# Designing a nanobody against a mycobacterial phasin domain protein

The target was a phasin domain-containing protein from Mycobacterium.

Target sequence: MTRGAEERTPPSQPTLSSITAMQQWWSATQDDFNDMQKSAGDVQQAMTIFRPGALAAACQQVHDSAEVGLQSHLPSPDAELTAEIHAAIEDYHSAAHMCLAVAAGSPVDYDGEFLSSMSQADKHLRAARDIVKRTLSSI

Starting nanobody, numbered sequentially along the chain: QVQLVESGGGLVRTGGSLRLSCAASGSISSDIIMKWYRQAPGLQREWIATIFPSGRERYASSVEGRFTGSRENEETVYLYLNNLEPEDTAVYYCEVLDYSTGKSYWGQGTQVTVSS

Here is the predicted structure of the unmutated complex.
Amino acid sequence: MTRGAEERTPPSQPTLSSITAMQQWWSATQDDFNDMQKSAGDVQQAMTIFRPGALAAACQQVHDSAEVGLQSHLPSPDAELTAEIHAAIEDYHSAAHMCLAVAAGSPVDYDGEFLSSMSQADKHLRAARDIVKRTLSSI
Amino acid sequence: QVQLVESGGGLVRTGGSLRLSCAASGSISSDIIMKWYRQAPGLQREWIATIFPSGRERYASSVEGRFTGSRENEETVYLYLNNLEPEDTAVYYCEVLDYSTGKSYWGQGTQVTVSS
């Protein structure tokens, strides 16, 4: 098995072209980041209130924000950013499936797993936003 | 349809170790989440670990530091149970969540018994 043998430059530094790519990507993506954060907040509130119909709707919104929203913008212009968003999507997907199962009457106690998944997803989404901010602030 | 086979359970003394495995087969995509749960007699099924398609791992606080997962491939994961205690006695289940379909599948479980 051969590895790619192409000579590569050192770890990338921001270039004008990479900053421009990030600006264009962020302009296309920013609303879906905001929608993801709103959906995540709504489902955590719905879990606290224990309203099953509202919970199922909120769970579906988390799923859709991750799969239809964020996923549609991958890959991003930055490999670390792509990895953070992908990790967030994985954690949001897991959380959404758990809360949909709870809303449907599952006997499984998901509470700890759900809260942990949502917390990690939020951490990854914040890390992703920080990467965007850092890249765009280098001008 | 997805079929899951857990294995590696058994009887072990306090302080011992076991390796559980979970193998998924059937019509699944390459994007699956594999999870471990356990259920002690009279209790609800408790989440203990998640192994993502990326290889990322997450653990419940009750087992973090003692249990370690690893992903062999898209269909197979292991769960290493170390420093076992009687309170770890349970049937251990794996669950597969198929990203592409949103469907969840469960195995029949493997018994772990930890004696004093």
């Amino acid at each position: 098995m051969t590895r790619g043998a192409e000579e590569r430059t050192p770890p990338s530094q921001p270039t004008l072209s990479s900053i421009t790519a990030m600006q264009q990507w962020w302009s296309a993506t920013q609303d879906d980041f905001n929608d993801m954060q709103k959906s995540a907040g709504d489902v955590q509130q719905a879990m606290t209130i224990f309203r099953p119909g509202a919970l199922a709707a909120a769970c579906q919104q988390v799923h859709d924000s991750a799969e239809v929203g964020l996923q549609s913008h991958l890959p991003s212009p930055d490999a670390e950013l792509t990895a953070e968003i992908h990790a967030a999507i994985e954690d949001y997907h897991s959380a959404a499936h758990m809360c949909l199962a709870v809303a449907a009457g599952s006997p499984v106690d998901y509470d700890g797993e759900f809260l942990s998944s949502m917390s990690q997803a939020d951490k990854h989404l914040r890390a992703a936003r920080d990467i965007v901010k850092r890249t765009l602030s280098s001008i | 349809q997805v079929q899951l086979v857990e294995s590696g359970g058994g009887l072990v003394r306090t302080g011992g170790s076991l390796r559980l495995s979970c193998a998924a087969s059937g019509s699944i995509s390459s994007d699956i989440i594999m999870k471990w749960y356990r259920q002690a007699p009279g209790l609800q099924r408790e989440w203990i670990a998640t192994i993502f398609p990326s290889g990322r791992e997450r653990y419940a606080s009750s087992v973090e530091g003692r249990f370690t997962g690893s992903r062999e491939n898209e269909e197979t994961v292991y769960l290493y149970l170390n420093n076992l205690e009687p309170e770890d006695t349970a049937v251990y289940y794996c669950e597969v969540l198929d990203y592409s379909t949103g469907k969840s599948y469960w195995g029949q479980g493997t018994q772990v018994t930890v004696s004093s």

All the structures and binding effects described here were predicted by computation, and none was measured.

## Binder positions 58 and 95

The first variant carried R58Q, in the binder's CDR2 loop. R58 hydrogen-bonded to both the side chain and the backbone of target S116, and lay against S116 and Q120. The predictions marked the change as affinity-reducing, and the starting design stayed in place.

The variant had no reliable binding pose. Glutamine can still form hydrogen bonds, but it is shorter than arginine and uncharged, so it may have been unable to keep the same hold in this setting.

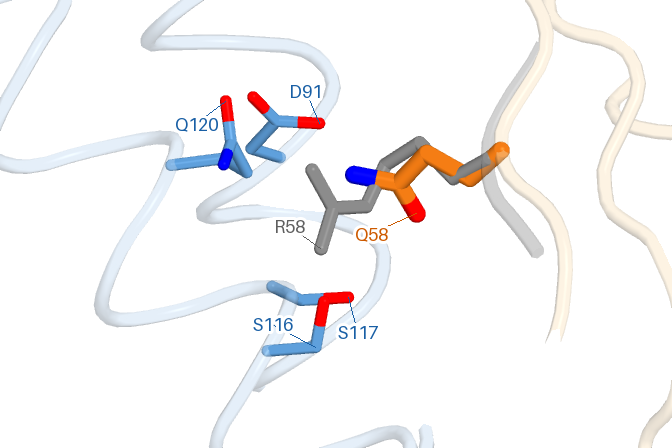
R58Q near target D91, S116, S117 and Q120, with the old side chain in gray, the new one in orange and the target's residues in blue. Dashes in these pictures mark polar contacts in a single prediction; only those that persist from model to model count as bonds in the text.

Next came E95W, at the base of CDR3, where the binder's glutamate only grazed target Y110. This variant gave a predicted loss of affinity.

Again, no convincing complex emerged. A tryptophan near a tyrosine might offer aromatic packing, but it also needs much more room than glutamate. Crowding is one possible explanation, though the faint original contact says little about the cause.

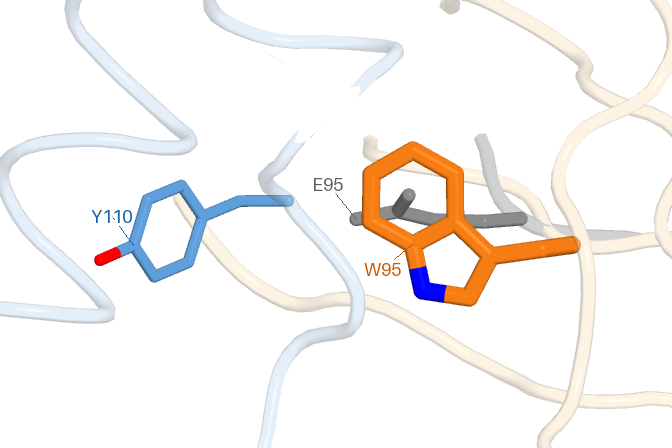
E95W beside target Y110.

## The loops facing target E90, D91 and S94

I33F, K35H and R56Y were tried together. In CDR1, I33 brushed target S94, while K35 hydrogen-bonded to S94 and formed a salt bridge with target E113. In CDR2, R56 made salt bridges with target E90 and D91, rested on A87 and hydrogen-bonded to its backbone. Predicted affinity declined from the best design so far, which was still the starting one.

The variant could not be placed on the target with confidence. It had given up two positive charges that paired with acidic residues, a plausible cost, but the effect cannot be assigned to any one of the three changes.

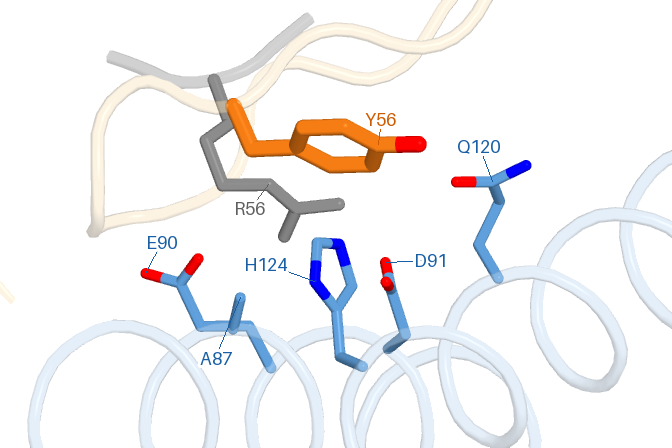
R56Y, with the variant laid onto the earlier design's pose, near target A87, E90, D91, Q120 and H124.

The change F52R replaced a CDR2 phenylalanine that lay across target E90, D91 and S94. With arginine in this position, predicted affinity for the target fell.

No dependable pose was found. Two nearby acids might seem to invite a positive charge, but binder R56 already paired with both. The flat ring probably supplied a close fit against the helix that a flexible, charged side chain could not reproduce.

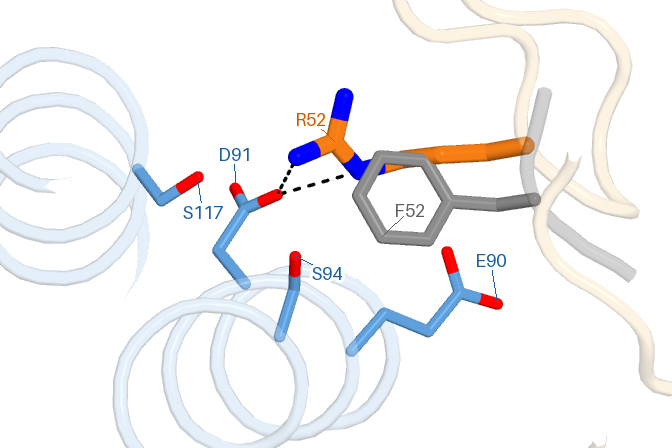
F52R among target E90, D91, S94 and S117.

In CDR3, Y99M exchanged a tyrosine that rested against target E90 and H93 for methionine. The change was predicted to be strongly affinity-enhancing, and this variant became the best design so far.

M99 kept both packing contacts and added a backbone hydrogen bond to H93. Elsewhere, binder E95 came to rest against target H97. The slimmer, more flexible side chain may have let the loop settle closer to the helix.

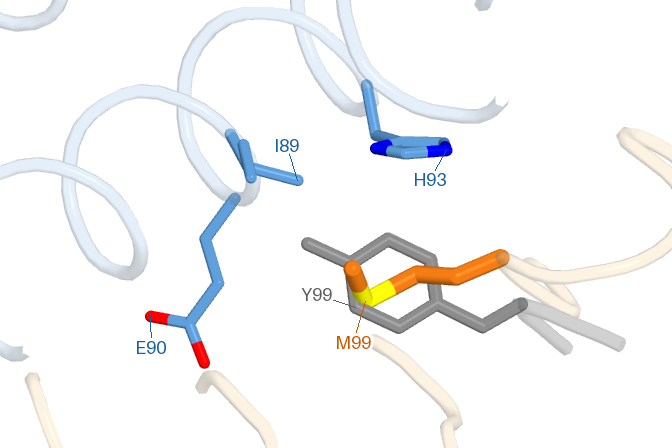
Y99M next to target I89, E90 and H93.

R56Y was then made alone, in the design carrying M99. The arginine still bridged target E90 and D91 and held A87 through packing and a backbone hydrogen bond. The variant showed a large predicted loss of affinity and was set aside.

It had no trustworthy pose, and this time a single change was responsible. Tyrosine can pack and donate a hydrogen bond, but it has no positive charge to offer two neighboring carboxylates. Losing that pairing was the likely cause.

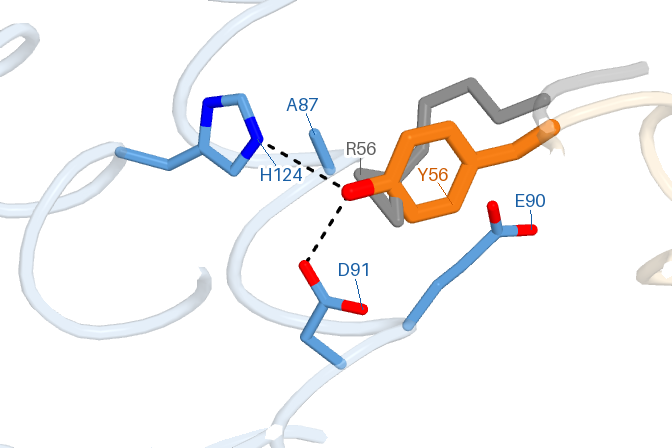
R56Y near target A87, E90, D91 and H124.

## CDR2 between target E113 and D91

The next variant combined T50H and R58T in CDR2 with M99Y, a return to the original CDR3 residue. In the best design so far, T50 made only slight contact with target E113. R58 formed a salt bridge with E113, hydrogen-bonded to target S116 and S117, and lay against Q120. M99 packed against target E90 and H93, with its backbone hydrogen bond to H93. Predicted affinity improved on the best design so far, and all three changes were carried forward.

The binder shifted on the target. H50 now hydrogen-bonded to E113 and packed against it, and binder Y37, in the framework, gained packing there too. T58 only skimmed target D91, while Y99 lay against target H93 and H97. Binder I33 lost its packing on target S94, K35 lost its hydrogen bond to S94, and Y37 left target V108.

Histidine reaches farther than threonine and may have taken over the hold on E113 from R58, although no single change can be credited. Both the arginine at 58 and the methionine at 99 had looked valuable earlier, so their worth apparently depended on the surrounding residues and the pose.

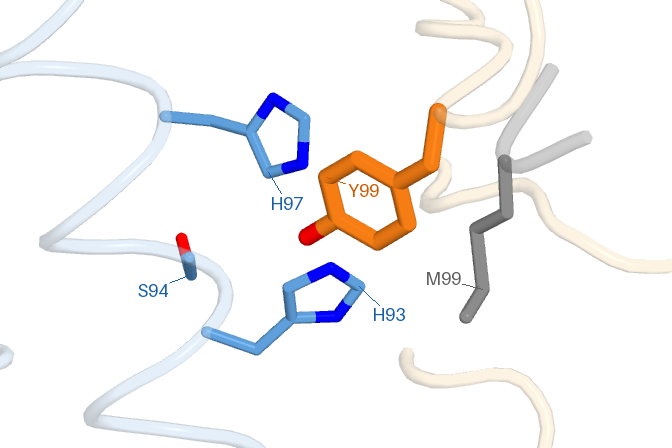
M99Y, with the old binder laid onto the new pose, beside target H93, S94 and H97.

R56E reversed the charge of the binder arginine, which had kept its salt bridges to target E90 and D91 and its contacts with A87 through the shift. With glutamate in its place, predicted affinity dropped sharply.

No credible pose remained. The change removed the salt bridges and set a carboxylate opposite two others, so repulsion probably added to the cost of the missing arginine.

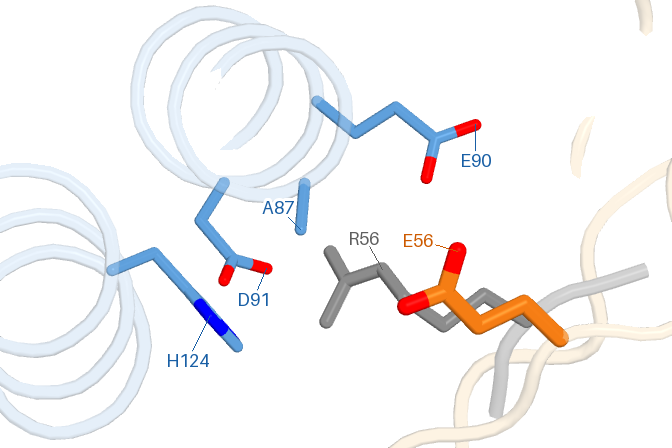
R56E, with the variant laid onto the earlier design's pose, facing target A87, E90, D91 and H124.

## CDR1 and CDR2 near target S94, S116 and E90

I33L swapped one branched hydrophobic residue for another in CDR1, where the isoleucine just reached target S94. The predictions classed it as affinity-enhancing, and the variant became the best design so far.

L33 touched S94 just as lightly, so its own contacts do not explain the gain. The new contact was in CDR3, where binder L97 packed against target H97. Leucine branches farther from the backbone than isoleucine, and that may have subtly altered how the neighboring loops sat together.

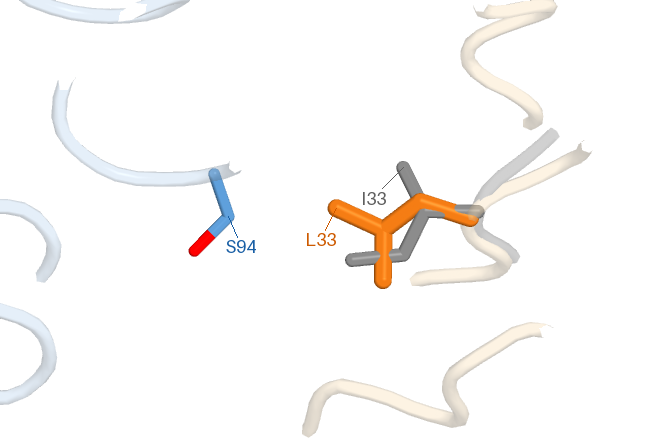
I33L beside target S94.

Y59R changed a CDR2 tyrosine that made only glancing contact with target S116. The variant came out about level in predicted affinity, and Y59 was kept.

R59 found no lasting partner on the target, and binder S54 lost its backbone hydrogen bond to target E90. Position 59 seemed to lie too far toward the margin for an added charge to matter much.

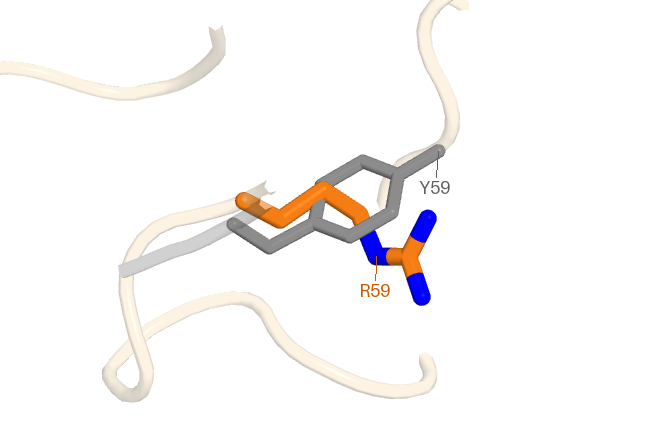
Y59R, with no target residue close enough to be drawn.

S54D altered the CDR2 serine that hydrogen-bonded to target E90 through both its side chain and its backbone. Predicted affinity declined steeply from the best design so far.

The variant lacked a well-defined pose. Serine's hydroxyl can donate a hydrogen bond to a carboxylate, whereas aspartate normally cannot and brings a like charge. As with R56E, placing an acid beside E90 was the likely problem.

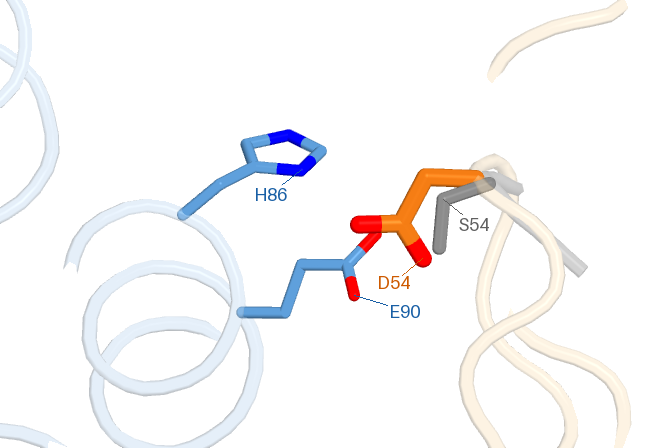
S54D, with the variant laid onto the earlier design's pose, near target H86 and E90.

## CDR3 and the target histidines H93 and H97

Y99N put a small polar amide in place of the binder tyrosine lying against target H93 and H97. When asparagine went in, predicted affinity fell a long way.

The pose shifted, and N99 ended up at a different patch of the target, packing against A79 and T82 and hydrogen-bonding to T82 and the backbone of S76. Binder H50 lost its hold on target E113, and binder Y37 lost its packing there. Asparagine probably offered too little surface to keep the loop seated on the histidines.

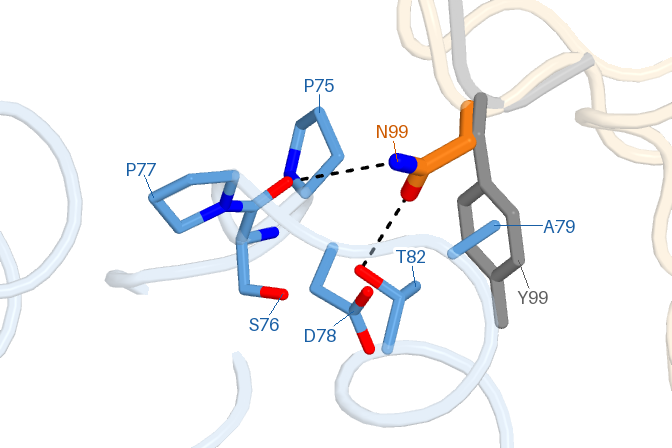
Y99N, with the old binder laid onto the new pose, near target P75, S76, P77, D78, A79 and T82.

Y99D replaced the same tyrosine, and its packing on target H93 and H97, with an acid. The change was predicted to be strongly affinity-reducing.

D99 hydrogen-bonded to both histidines and still packed against H93. In CDR2, however, F52 lost its packing on target D91, and S54 lost its backbone hydrogen bond to target E90. Taken with the methionine and asparagine results, this suggests that position 99 benefited more from a sizable, largely nonpolar side chain than from extra side-chain hydrogen bonds.

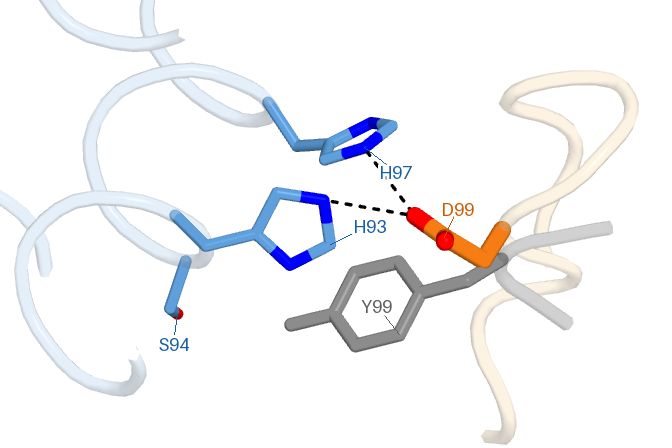
Y99D beside target H93, S94 and H97.

## CDR2 along the target's acidic residues

R56Y was tried again, now in the design carrying L33, H50 and T58. As before, the arginine paired with target E90 and D91 and contacted A87. This variant gave a large predicted affinity loss.

Here there was a pose to inspect, though a shifted one. Y56 packed against target A87, D91 and H124 and hydrogen-bonded to the latter two. Both salt bridges were gone, along with the packing of binder F52 on D91 and the backbone hydrogen bond from binder S54 to E90. The ring's new contacts apparently could not replace a charge that also helped seat the rest of the loop.

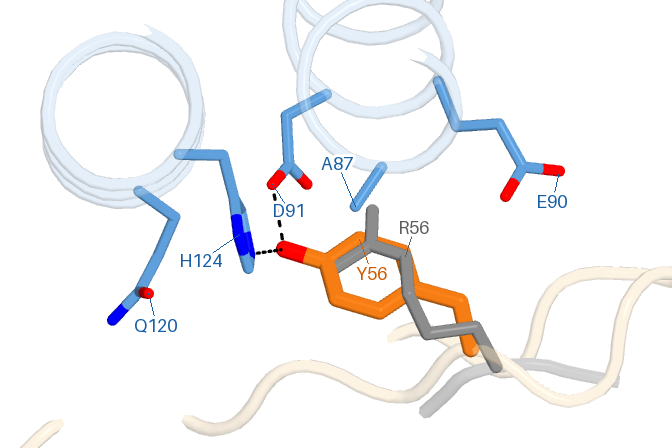
R56Y among target A87, E90, D91, Q120 and H124.

Another variant combined H50T, E57K and T58R, restoring two original CDR2 residues and reversing the charge at 57. H50 had packed against target E113 and hydrogen-bonded to it, E57 had no stable contact with the target, and T58 had lightly touched target D91. Predicted affinity showed a marked decline from the best design so far.

T50 hardly reached E113, and K57 found no steady partner. R58 formed a salt bridge with D91, hydrogen-bonded to target S116 and lay against Q120. Meanwhile, binder F52 lost its packing on D91 and binder S54 its backbone hydrogen bond to target E90. The result fits a preference for H50 with T58, but E57K came along too, so the causes cannot be separated.

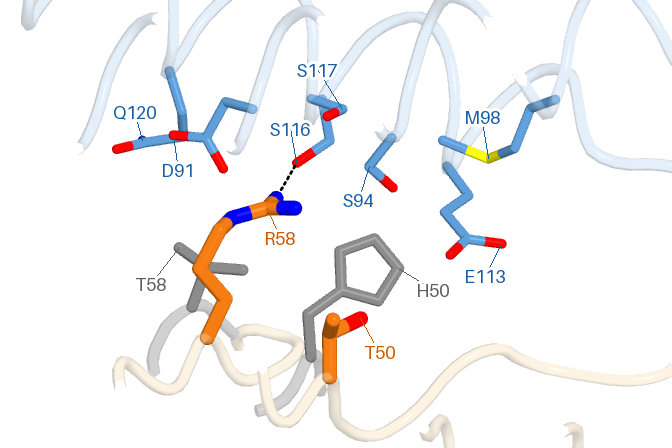
T58R and H50T near target D91, S94, M98, E113, S116, S117 and Q120.

## What this target wants from a binder

The best design overall was the one produced by I33L, which differed from the start by I33L, T50H and R58T. Its predicted affinity was far better than the starting nanobody's, and its interface was modelled with confidence.

Final sequence: QVQLVESGGGLVRTGGSLRLSCAASGSISSDILMKWYRQAPGLQREWIAHIFPSGRETYASSVEGRFTGSRENEETVYLYLNNLEPEDTAVYYCEVLDYSTGKSYWGQGTQVTVSS

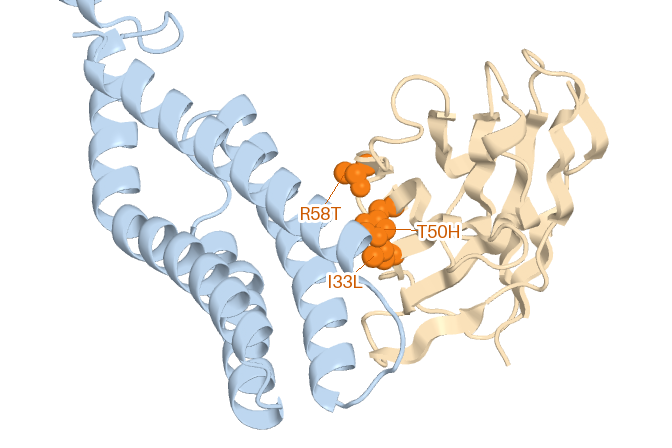
The whole final complex, with the target in pale blue, the binder in pale orange and the side chains that differ from the start as orange spheres.

The predictions favored a binder that engaged three patches on the target's helices. At target A87, E90 and D91, they favored arginine at binder position 56 to pair with both acids, a small hydrogen-bond donor such as serine at 54, and the flat ring of phenylalanine at 52.

At target E113, the favored arrangement was a salt bridge from binder K35, hydrogen bonds and packing from Y37 and H50, and further packing from W47. None of these was changed on its own, so their individual worth is uncertain. H50 was favored alongside a small threonine at 58.

At target H93 and H97, the predictions favored broad, mostly nonpolar side chains: binder L97, and tyrosine or methionine at 99 depending on the rest of the design. Nearby, leucine was preferred to isoleucine at 33, probably for indirect reasons.

The predictions argued against acids at binder positions 54 and 56, tyrosine at 56, and small polar residues at 99. In the starting design, they also disfavored arginine at 52, glutamine at 58 and tryptophan at 95. New hydrogen bonds or salt bridges did not rescue predicted affinity in variants that also loosened CDR2's fit against target E90 and D91.